Target, a bacterial carrier domain: MHDQLLALITGVVEELNERRSEKIPTEDLPGVVLYGDAGVFDSMHLVNFLALVEEALEDEFDVEISLTSEKAVSRRVSPFSSVRRLIDFIDEEMRLAAAS

Starting antibody Fv: VH: QVQLVQSGAEVKKPGSSVKVSCKSSGGNFRYFIFSWVRQAPGQGLDWMGGILPRRGYTAYAQKFQGRVTISADIFSNTAYMELNSLTSEDTAVYFCARDSTGDDDEYSEVWGQGTTVTVSS VL: QSALTQPPAVSGTPGQRVTISCSGSDSIINTYGVNWYQQFPGTAPKLLIYSNNKRPSVVPDRFSGSKSGTSASLAISGLQSEDEAEYYCAAIGILPYPTVFGGGTQLTVL

Computed backbone of the complex, before any changes:
Amino acid sequence: MHDQLLALITGVVEELNERRSEKIPTEDLPGVVLYGDAGVFDSMHLVNFLALVEEALEDEFDVEISLTSEKAVSRRVSPFSSVRRLIDFIDEEMRLAAAS
Amino acid sequence: QVQLVQSGAEVKKPGSSVKVSCKSSGGNFRYFIFSWVRQAPGQGLDWMGGILPRRGYTAYAQKFQGRVTISADIFSNTAYMELNSLTSEDTAVYFCARDSTGDDDEYSEVWGQGTTVTVSS
Amino acid sequence: QSALTQPPAVSGTPGQRVTISCSGSDSIINTYGVNWYQQFPGTAPKLLIYSNNKRPSVVPDRFSGSKSGTSASLAISGLQSEDEAEYYCAAIGILPYPTVFGGGTQLTVL
Repeated sequence: MHDQLLALITGVVEELNERRSEKIPTEDLPGVVLYGDAGVFDSMHLVNFLALVEEALEDEFDVEISLTSEKAVSRRVSPFSSVRRLIDFIDEEMRLAAAS
Repeated sequence: QVQLVQSGAEVKKPGSSVKVSCKSSGGNFRYFIFSWVRQAPGQGLDWMGGILPRRGYTAYAQKFQGRVTISADIFSNTAYMELNSLTSEDTAVYFCARDSTGDDDEYSEVWGQGTTVTVSS
Repeated sequence: QSALTQPPAVSGTPGQRVTISCSGSDSIINTYGVNWYQQFPGTAPKLLIYSNNKRPSVVPDRFSGSKSGTSASLAISGLQSEDEAEYYCAAIGILPYPTVFGGGTQLTVL
């Protein structure tokens, strides 16, 4: 699942990079910080990115997961501190959705 | 060109409700985030809430929770704010604001002209 | 979360550099991006600075923003009489978390 989620997020980042003047680095994508002082996104760009990821998850895996839910933002370690952390959060949420 | 047009001024009685519209033109409505901000006479800016129409996600400031409903109609390109149980303290100018990521990494923000709501007996 | 605190007023003379501060808790200032807005009487606010220090292309480069510790700052260099306005900081939340405005700062030129 981790490799599939990384590929999905890479695709979203590559789509965004077609139009960005400052490219999001993809060489070590799991280490990229999404939000915060070192983050590639401001709040509004982050929300748009997360919406794109949510739609890609629905398209590829037929799951409905909110990445801006209280569960996501209340975690001790933010899922937006890195792409790796976001993947870990999505993987957990997908497992929970499959159990319900 | 005017990108956000709000509905006209309203005079309301205490206890009633008001629904303000914000019609968006230009760009793709689904990629915008809409916010509602009010300003009472002589006071600062007071964020009420926002919506991401693409996903239907909303957020509300705690002081308005339970009294405000923010919605959007993708087919009419219009965002709405409804405030219930009005008191004279709700007399203010109500602004909508539209935030867009655009097609690149630029941050675009547009504000409506404001809608004056006067609550008086 | 804590409200954002701004001085109620600042003043300067034409040509000077002025700063307007915006203070909050570590959780607000270090977590959220800070925007700055200019508002003239009877008009909607105008975005000056987003994401702490980024400036929209239409905003003159004499406006700049910064963040350090628990404080954010707006700096206006080469102060002009038309800069007399109300200035607001805002911490921009990620849905479902709200945006928070500071109380505003009236800038007087002279």

The site is mostly helical, running from Ser43 to Glu58, with Arg19, Val73 and loop residues such as Tyr35, Asp42 and Thr68 around it. Antibody residues are labelled VH or VL and numbered sequentially along each chain; unlabelled residues are the target's. All structures and binding changes here are computed predictions, not experimental observations. Each trial is compared with the template, the best design so far, initially the starting Fv.

## Trial 1: VH R54N/E106P, VL Y50P

VH Arg54 hydrogen-bonds to Asn48, touches Ala51 and Leu52, and pairs with Glu55. The VH Glu106 backbone bonds to His45, and VL Tyr50 grazes Asp42. The variant ranks far lower, with no reliable binding mode. Asparagine cannot form the salt bridge and prolines may distort the backbone, but these effects cannot be separated.

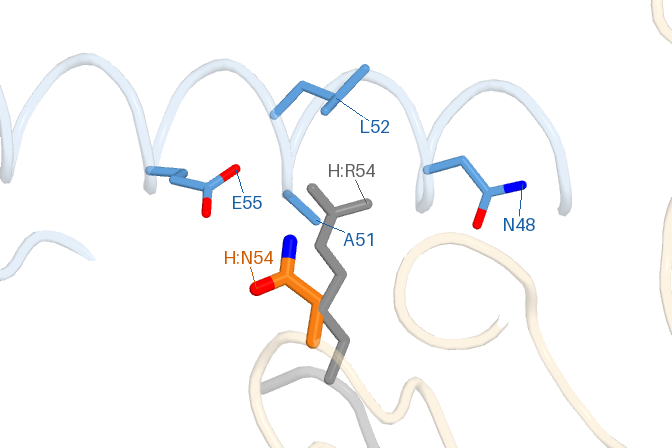
VH R54N near Asn48, Ala51, Leu52 and Glu55, with the old side chain gray, the new one orange and target residues blue. Dashes in these pictures mark polar contacts in a single prediction; a bond that most other predictions lack is treated as absent in the text.

## Trial 2: VH R55M, VL T31Y/Y97W

VH Arg55 lies against Ala51 and forms salt bridges with Glu54 and Glu58. VL Thr31 brushes Tyr35, and VL Tyr97 contacts Val73. The set is predicted to be very harmful. The methionine only skims Glu54, Ser66 and Thr68, and neither new aromatic holds a contact. Losing both salt bridges probably contributes.

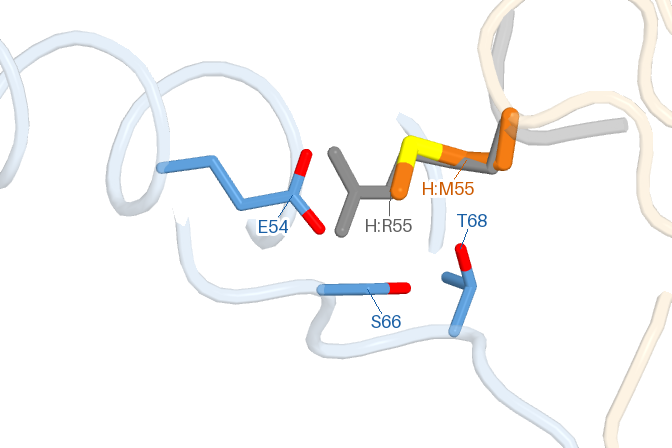
VH R55M with Glu54, Ser66 and Thr68, the old binder superposed on the new pose.

## Trial 3: VH L52Y/R55D/D105K

VH Leu52 rests on Val47, VH Arg55 pairs with Glu54 and Glu58, and VH Asp105 touches Arg20 and bonds to Ser21 and the Glu22 backbone. This combination ranks far lower and yields no dependable pose. An aspartate facing two glutamates is one plausible cause.

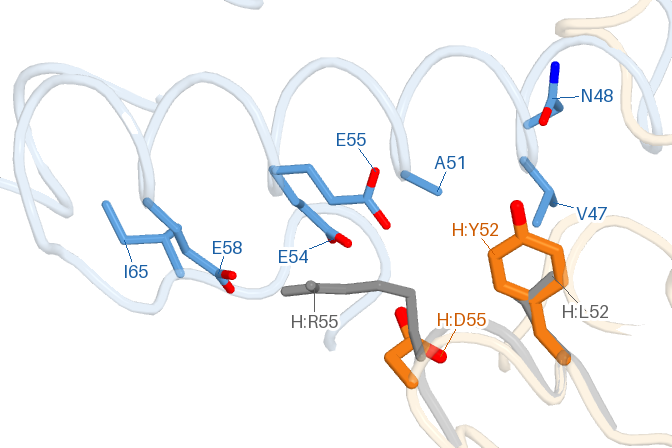
VH R55D and L52Y near Val47, Ala51, Glu54 and Glu58, superposed on the template's pose.

## Trial 4: VL N30S/G93E

VL Asn30 has no lasting target contact, and VL Gly93 just reaches Ser43. The pair is predicted to be neutral and is not kept. Neither new residue engages the target. The VL Ile92 backbone bond to Ser43 and the VH Tyr107 contact with Asp42 disappear, apparently at little cost.

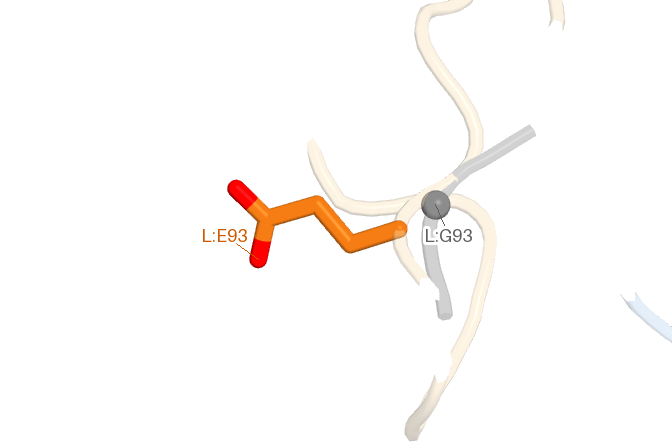
VL G93E, with no target residue close enough to draw.

## Trial 5: VH D103H/E106I

VH Asp103 forms a salt bridge with Arg19, while VH Glu106 bonds to His45 through its backbone. The prediction is strongly deleterious, and the complex cannot be placed with confidence. The lost charge pair may matter, or the branched isoleucine may reshape CDR-H3.

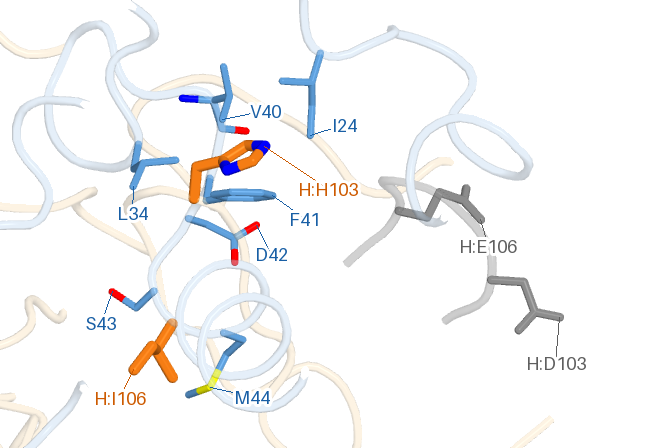
VH D103H and E106I near Phe41, Asp42, Ser43 and Met44, superposed on the template's pose.

## Trial 6: VH R55F

This mutation alone replaces the arginine bridging Glu54 and Glu58. It ranks far lower, leaving no trustworthy pose. Phenylalanine offers bulk without charge or hydrogen-bond donors, so this acidic patch likely needs a positive partner.

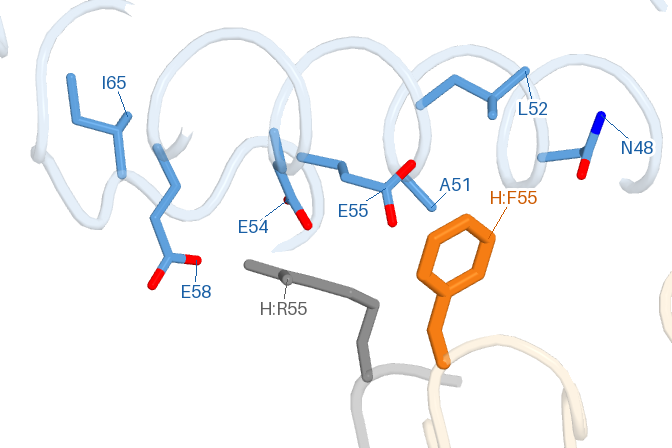
VH R55F near Ala51, Glu54, Glu55 and Glu58.

## Trial 7: VH Y31W

VH Tyr31 makes only glancing contact with Asn48. Tryptophan is predicted to be harmless, and the template stays. The larger ring meets both Arg19 and Asn48, but extra contact with these polar residues seems to add little.

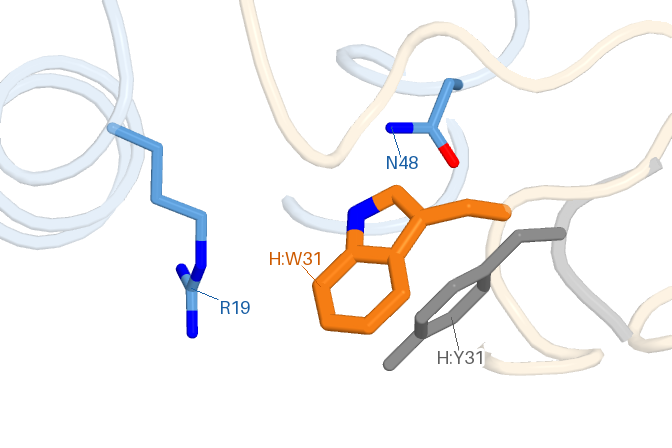
VH Y31W beside Arg19 and Asn48.

## Trial 8: VH L52E

VH Leu52 makes a hydrophobic contact with Val47. Glutamate here is predicted to be highly deleterious, and no convincing pose emerges. Burying a carboxylate against valine would probably cost hydration with no compensating partner.

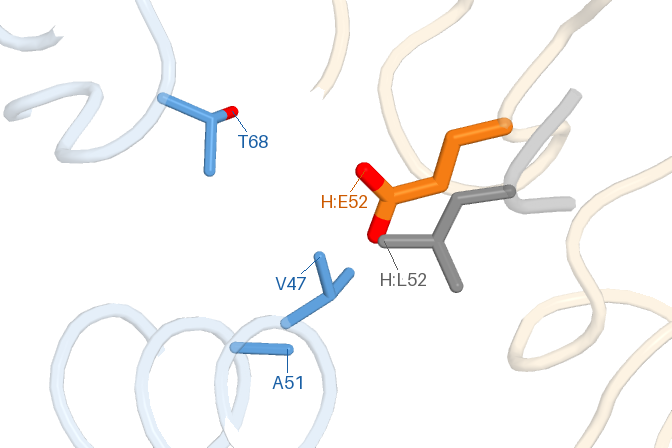
VH L52E near Val47, Ala51 and Thr68.

## Trial 9: VH D104I, VL Y32I/G33Q

VH Asp104 grazes Arg19, Arg20 and His45. VL Tyr32 brushes Tyr35, to which the VL Gly33 backbone bonds. The variant ranks level with the template and is not adopted. VH Ile104 nestles against Leu16, Arg19 and Arg20. VL Gln33 keeps the backbone bond, touches Tyr35 and Asp42, and bonds to the Phe41 and Ser43 backbones. These added contacts do not explain the flat result.

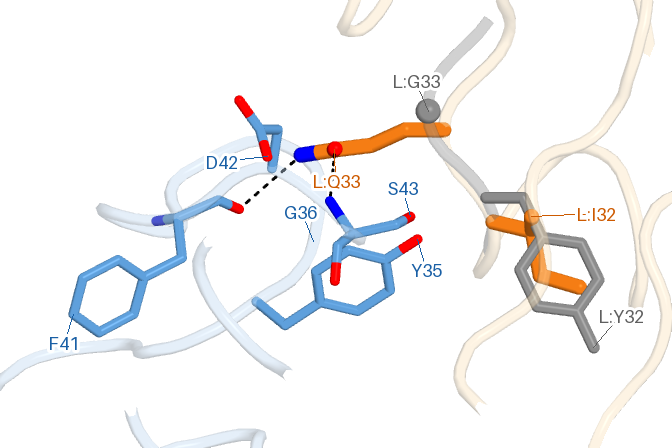
VL G33Q and Y32I near Tyr35, Phe41, Asp42 and Ser43.

## Trial 10: VH Y57N/D104N/D105R

VH Tyr57 lies against Glu54 and hydrogen-bonds to it. VH Asp104 sits loosely by Arg19, Arg20 and His45, and VH Asp105 bonds to Ser21 and the Glu22 backbone. The result ranks lower. VH Asn104 reaches Leu16, but the other two replacements scarcely touch the target, and VH Arg55 loses its packing against Glu54. The missing hydrogen bonds may be responsible.

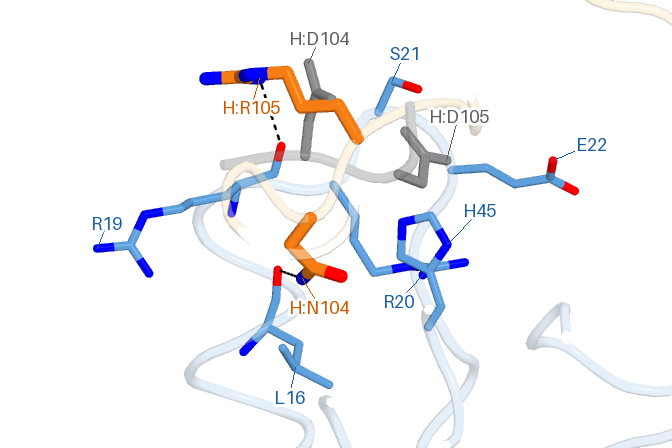
VH D105R and D104N near Leu16, Arg19, Ser21 and His45.

## Trial 11: VH R55T, VL T31H/Y97I

VH Arg55 pairs with Glu54 and Glu58, VL Thr31 skims Tyr35, and VL Tyr97 meets Val73. Together the mutations are predicted to be very harmful, with no credible pose. Threonine is short and uncharged, so the lost salt bridges are again a likely contributor.

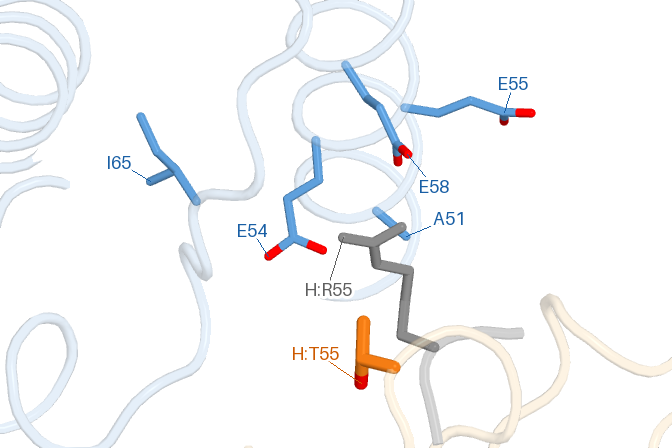
VH R55T near Ala51, Glu54, Glu55 and Glu58.

## Trial 12: VH I33D/L52I, VL G33L

VH Ile33 covers Met44 and Val47, VH Leu52 shares Val47, and the VL Gly33 backbone bonds to Tyr35. This design ranks far lower. VH Ile52 retains Val47, but VH Asp33 touches only Met44. VL Leu33 contacts Tyr35, Gly36 and Asp42 without the backbone bond. Placing a charge on the hydrophobic patch is a plausible cause, though not isolated.

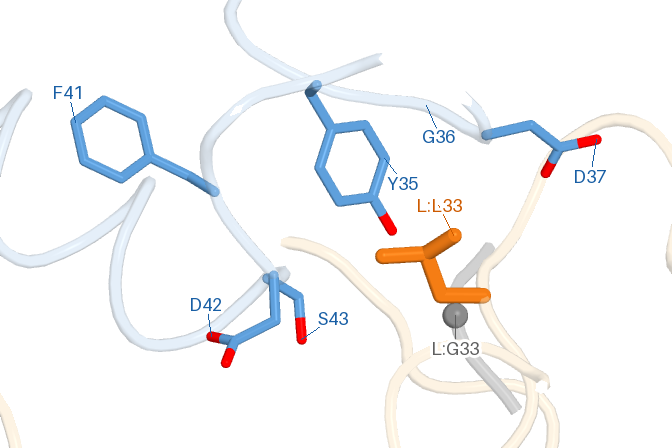
VL G33L near Tyr35, Gly36 and Asp42.

## Trial 13: VH L52F

The only steady contact of VH Leu52 is Val47. Phenylalanine is predicted to be beneficial, and this variant becomes the template. The ring spans Val47 and Ala51, probably covering more of the helix's nonpolar face. The contacts lost in trial 4 are lost here too.

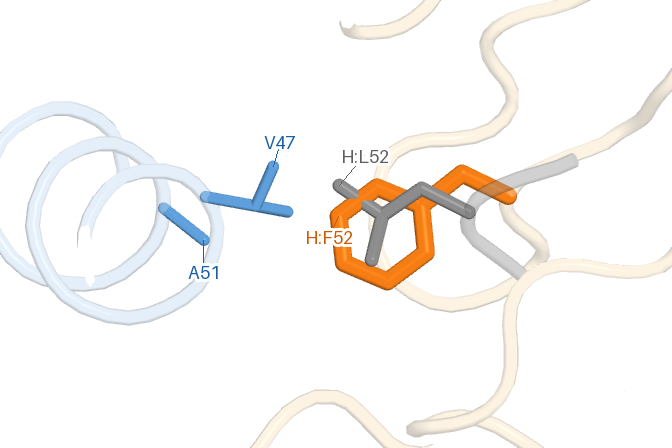
VH L52F against Val47 and Ala51.

## Trial 14: VH D99T, VL G33E

VH Asp99 sits against Met44, and VL Gly33 bonds to Tyr35 through its backbone. The pair ranks higher, and both mutations join the template. VH Thr99 has no steady contact, while VL Glu33 touches Tyr35 and Asp42 and bonds to the Ser43 backbone. The gain could come from those contacts, from removing a charge beside Met44, or both.

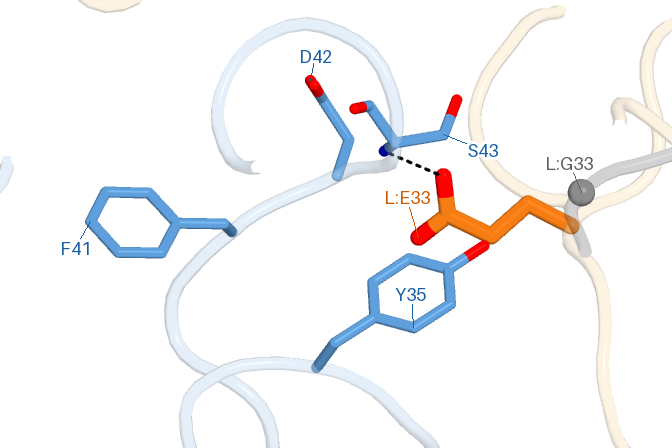
VL G33E with Tyr35, Phe41, Asp42 and Ser43.

## Trial 15: VH T99D

VH Thr99, which holds no persistent contact, reverts to aspartate while VL Glu33 stays. The reversion is predicted to be harmful, so threonine remains. Aspartate regains Met44, and VH Tyr57 loses a contact with Ser66. Threonine thus contributes in its own right, probably because a carboxylate is a poor neighbour for methionine.

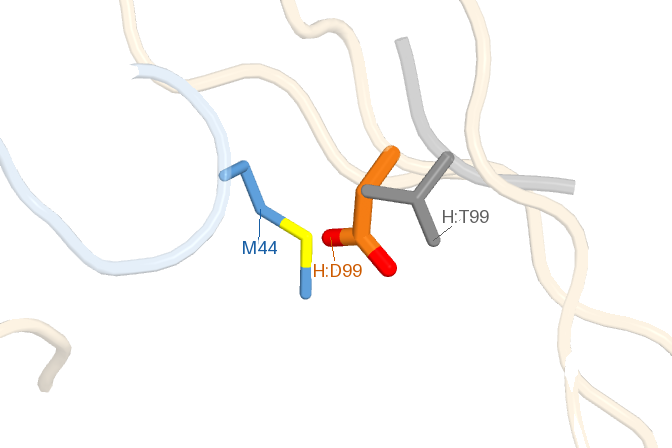
VH T99D beside Met44.

## Trial 16: VH R54S/D105L

In the current template, VH Arg54 engages Asn48, Ala51 and Glu55, and VH Asp105 bonds to Ser21. The double mutant ranks far lower. Serine only grazes Glu55, leucine brushes Arg19 and Ser21, and VH Phe52 loses Ala51. Neither replacement preserves the original polar bonds, which likely explains the drop.

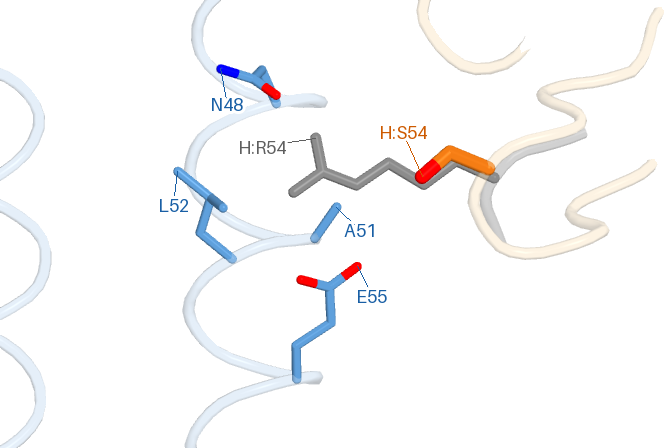
VH R54S near Asn48, Ala51, Leu52 and Glu55.

## Trial 17: VH D104S/Y107R, VL L95F

The VH Asp104 backbone now bonds to His45, VH Tyr107 rests on Met44, and VL Leu95 skims Thr68. The set is predicted to be helpful and is kept. VH Ser104 preserves the backbone bond, and VH Arg107 retains Met44 while forming a salt bridge with Asp42. VL Phe95 remains peripheral, VL Glu33 gains bonds to Tyr35 and Ser43, and VH Ile33 loses Val47. The new charge pair is an appealing explanation, but no mutation is isolated.

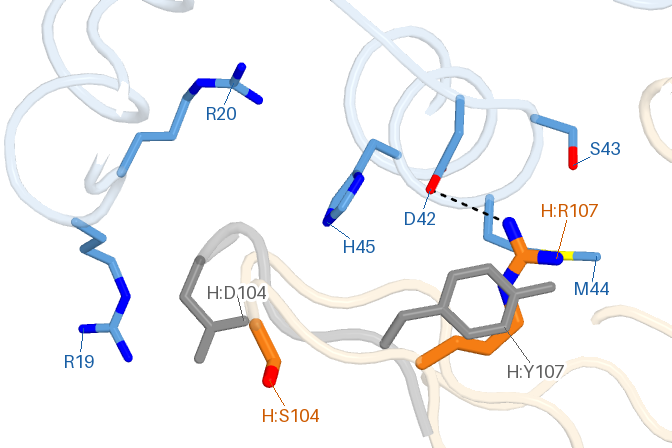
VH Y107R and D104S near Arg19, Asp42, Met44 and His45.

## What this target wants

The best design carries VH L52F/D99T/D104S/Y107R and VL G33E/L95F, and ranks far higher than the start.

Final sequence: VH: QVQLVQSGAEVKKPGSSVKVSCKSSGGNFRYFIFSWVRQAPGQGLDWMGGIFPRRGYTAYAQKFQGRVTISADIFSNTAYMELNSLTSEDTAVYFCARTSTGDSDERSEVWGQGTTVTVSS VL: QSALTQPPAVSGTPGQRVTISCSGSDSIINTYEVNWYQQFPGTAPKLLIYSNNKRPSVVPDRFSGSKSGTSASLAISGLQSEDEAEYYCAAIGIFPYPTVFGGGTQLTVL

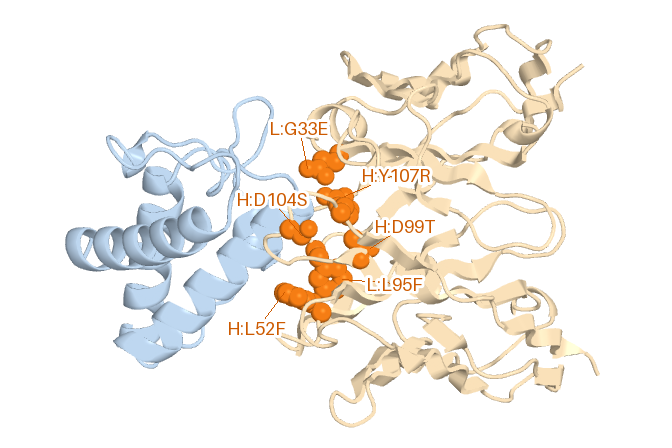
The final complex, with the target pale blue, the binder pale orange and mutated side chains as orange spheres.

The predictions favor positive charge facing the acidic residues: VH Arg55 at Glu54 and Glu58 has the firmest support, followed by VH Arg54 at Glu55 and VH Arg107 at Asp42. Over Met44, Val47 and Ala51 they favor uncharged side chains, notably phenylalanine at VH 52 and threonine at VH 99, alongside VH Ile33.

The modelled interface also uses polar partners: VH Tyr57 for Glu54, VH Asp103 for Arg19, VH Asp105 for Ser21, and VL Glu33 for Tyr35 and Ser43. VL Ile94 covers Tyr35, Leu46 and Phe80, and VL Tyr97 meets Val73. None of these was tested singly.

On these predictions, avoid removing the CDR-H2 arginines or placing carboxylates against the hydrophobic patch, and do not assume that more contacts mean a better design.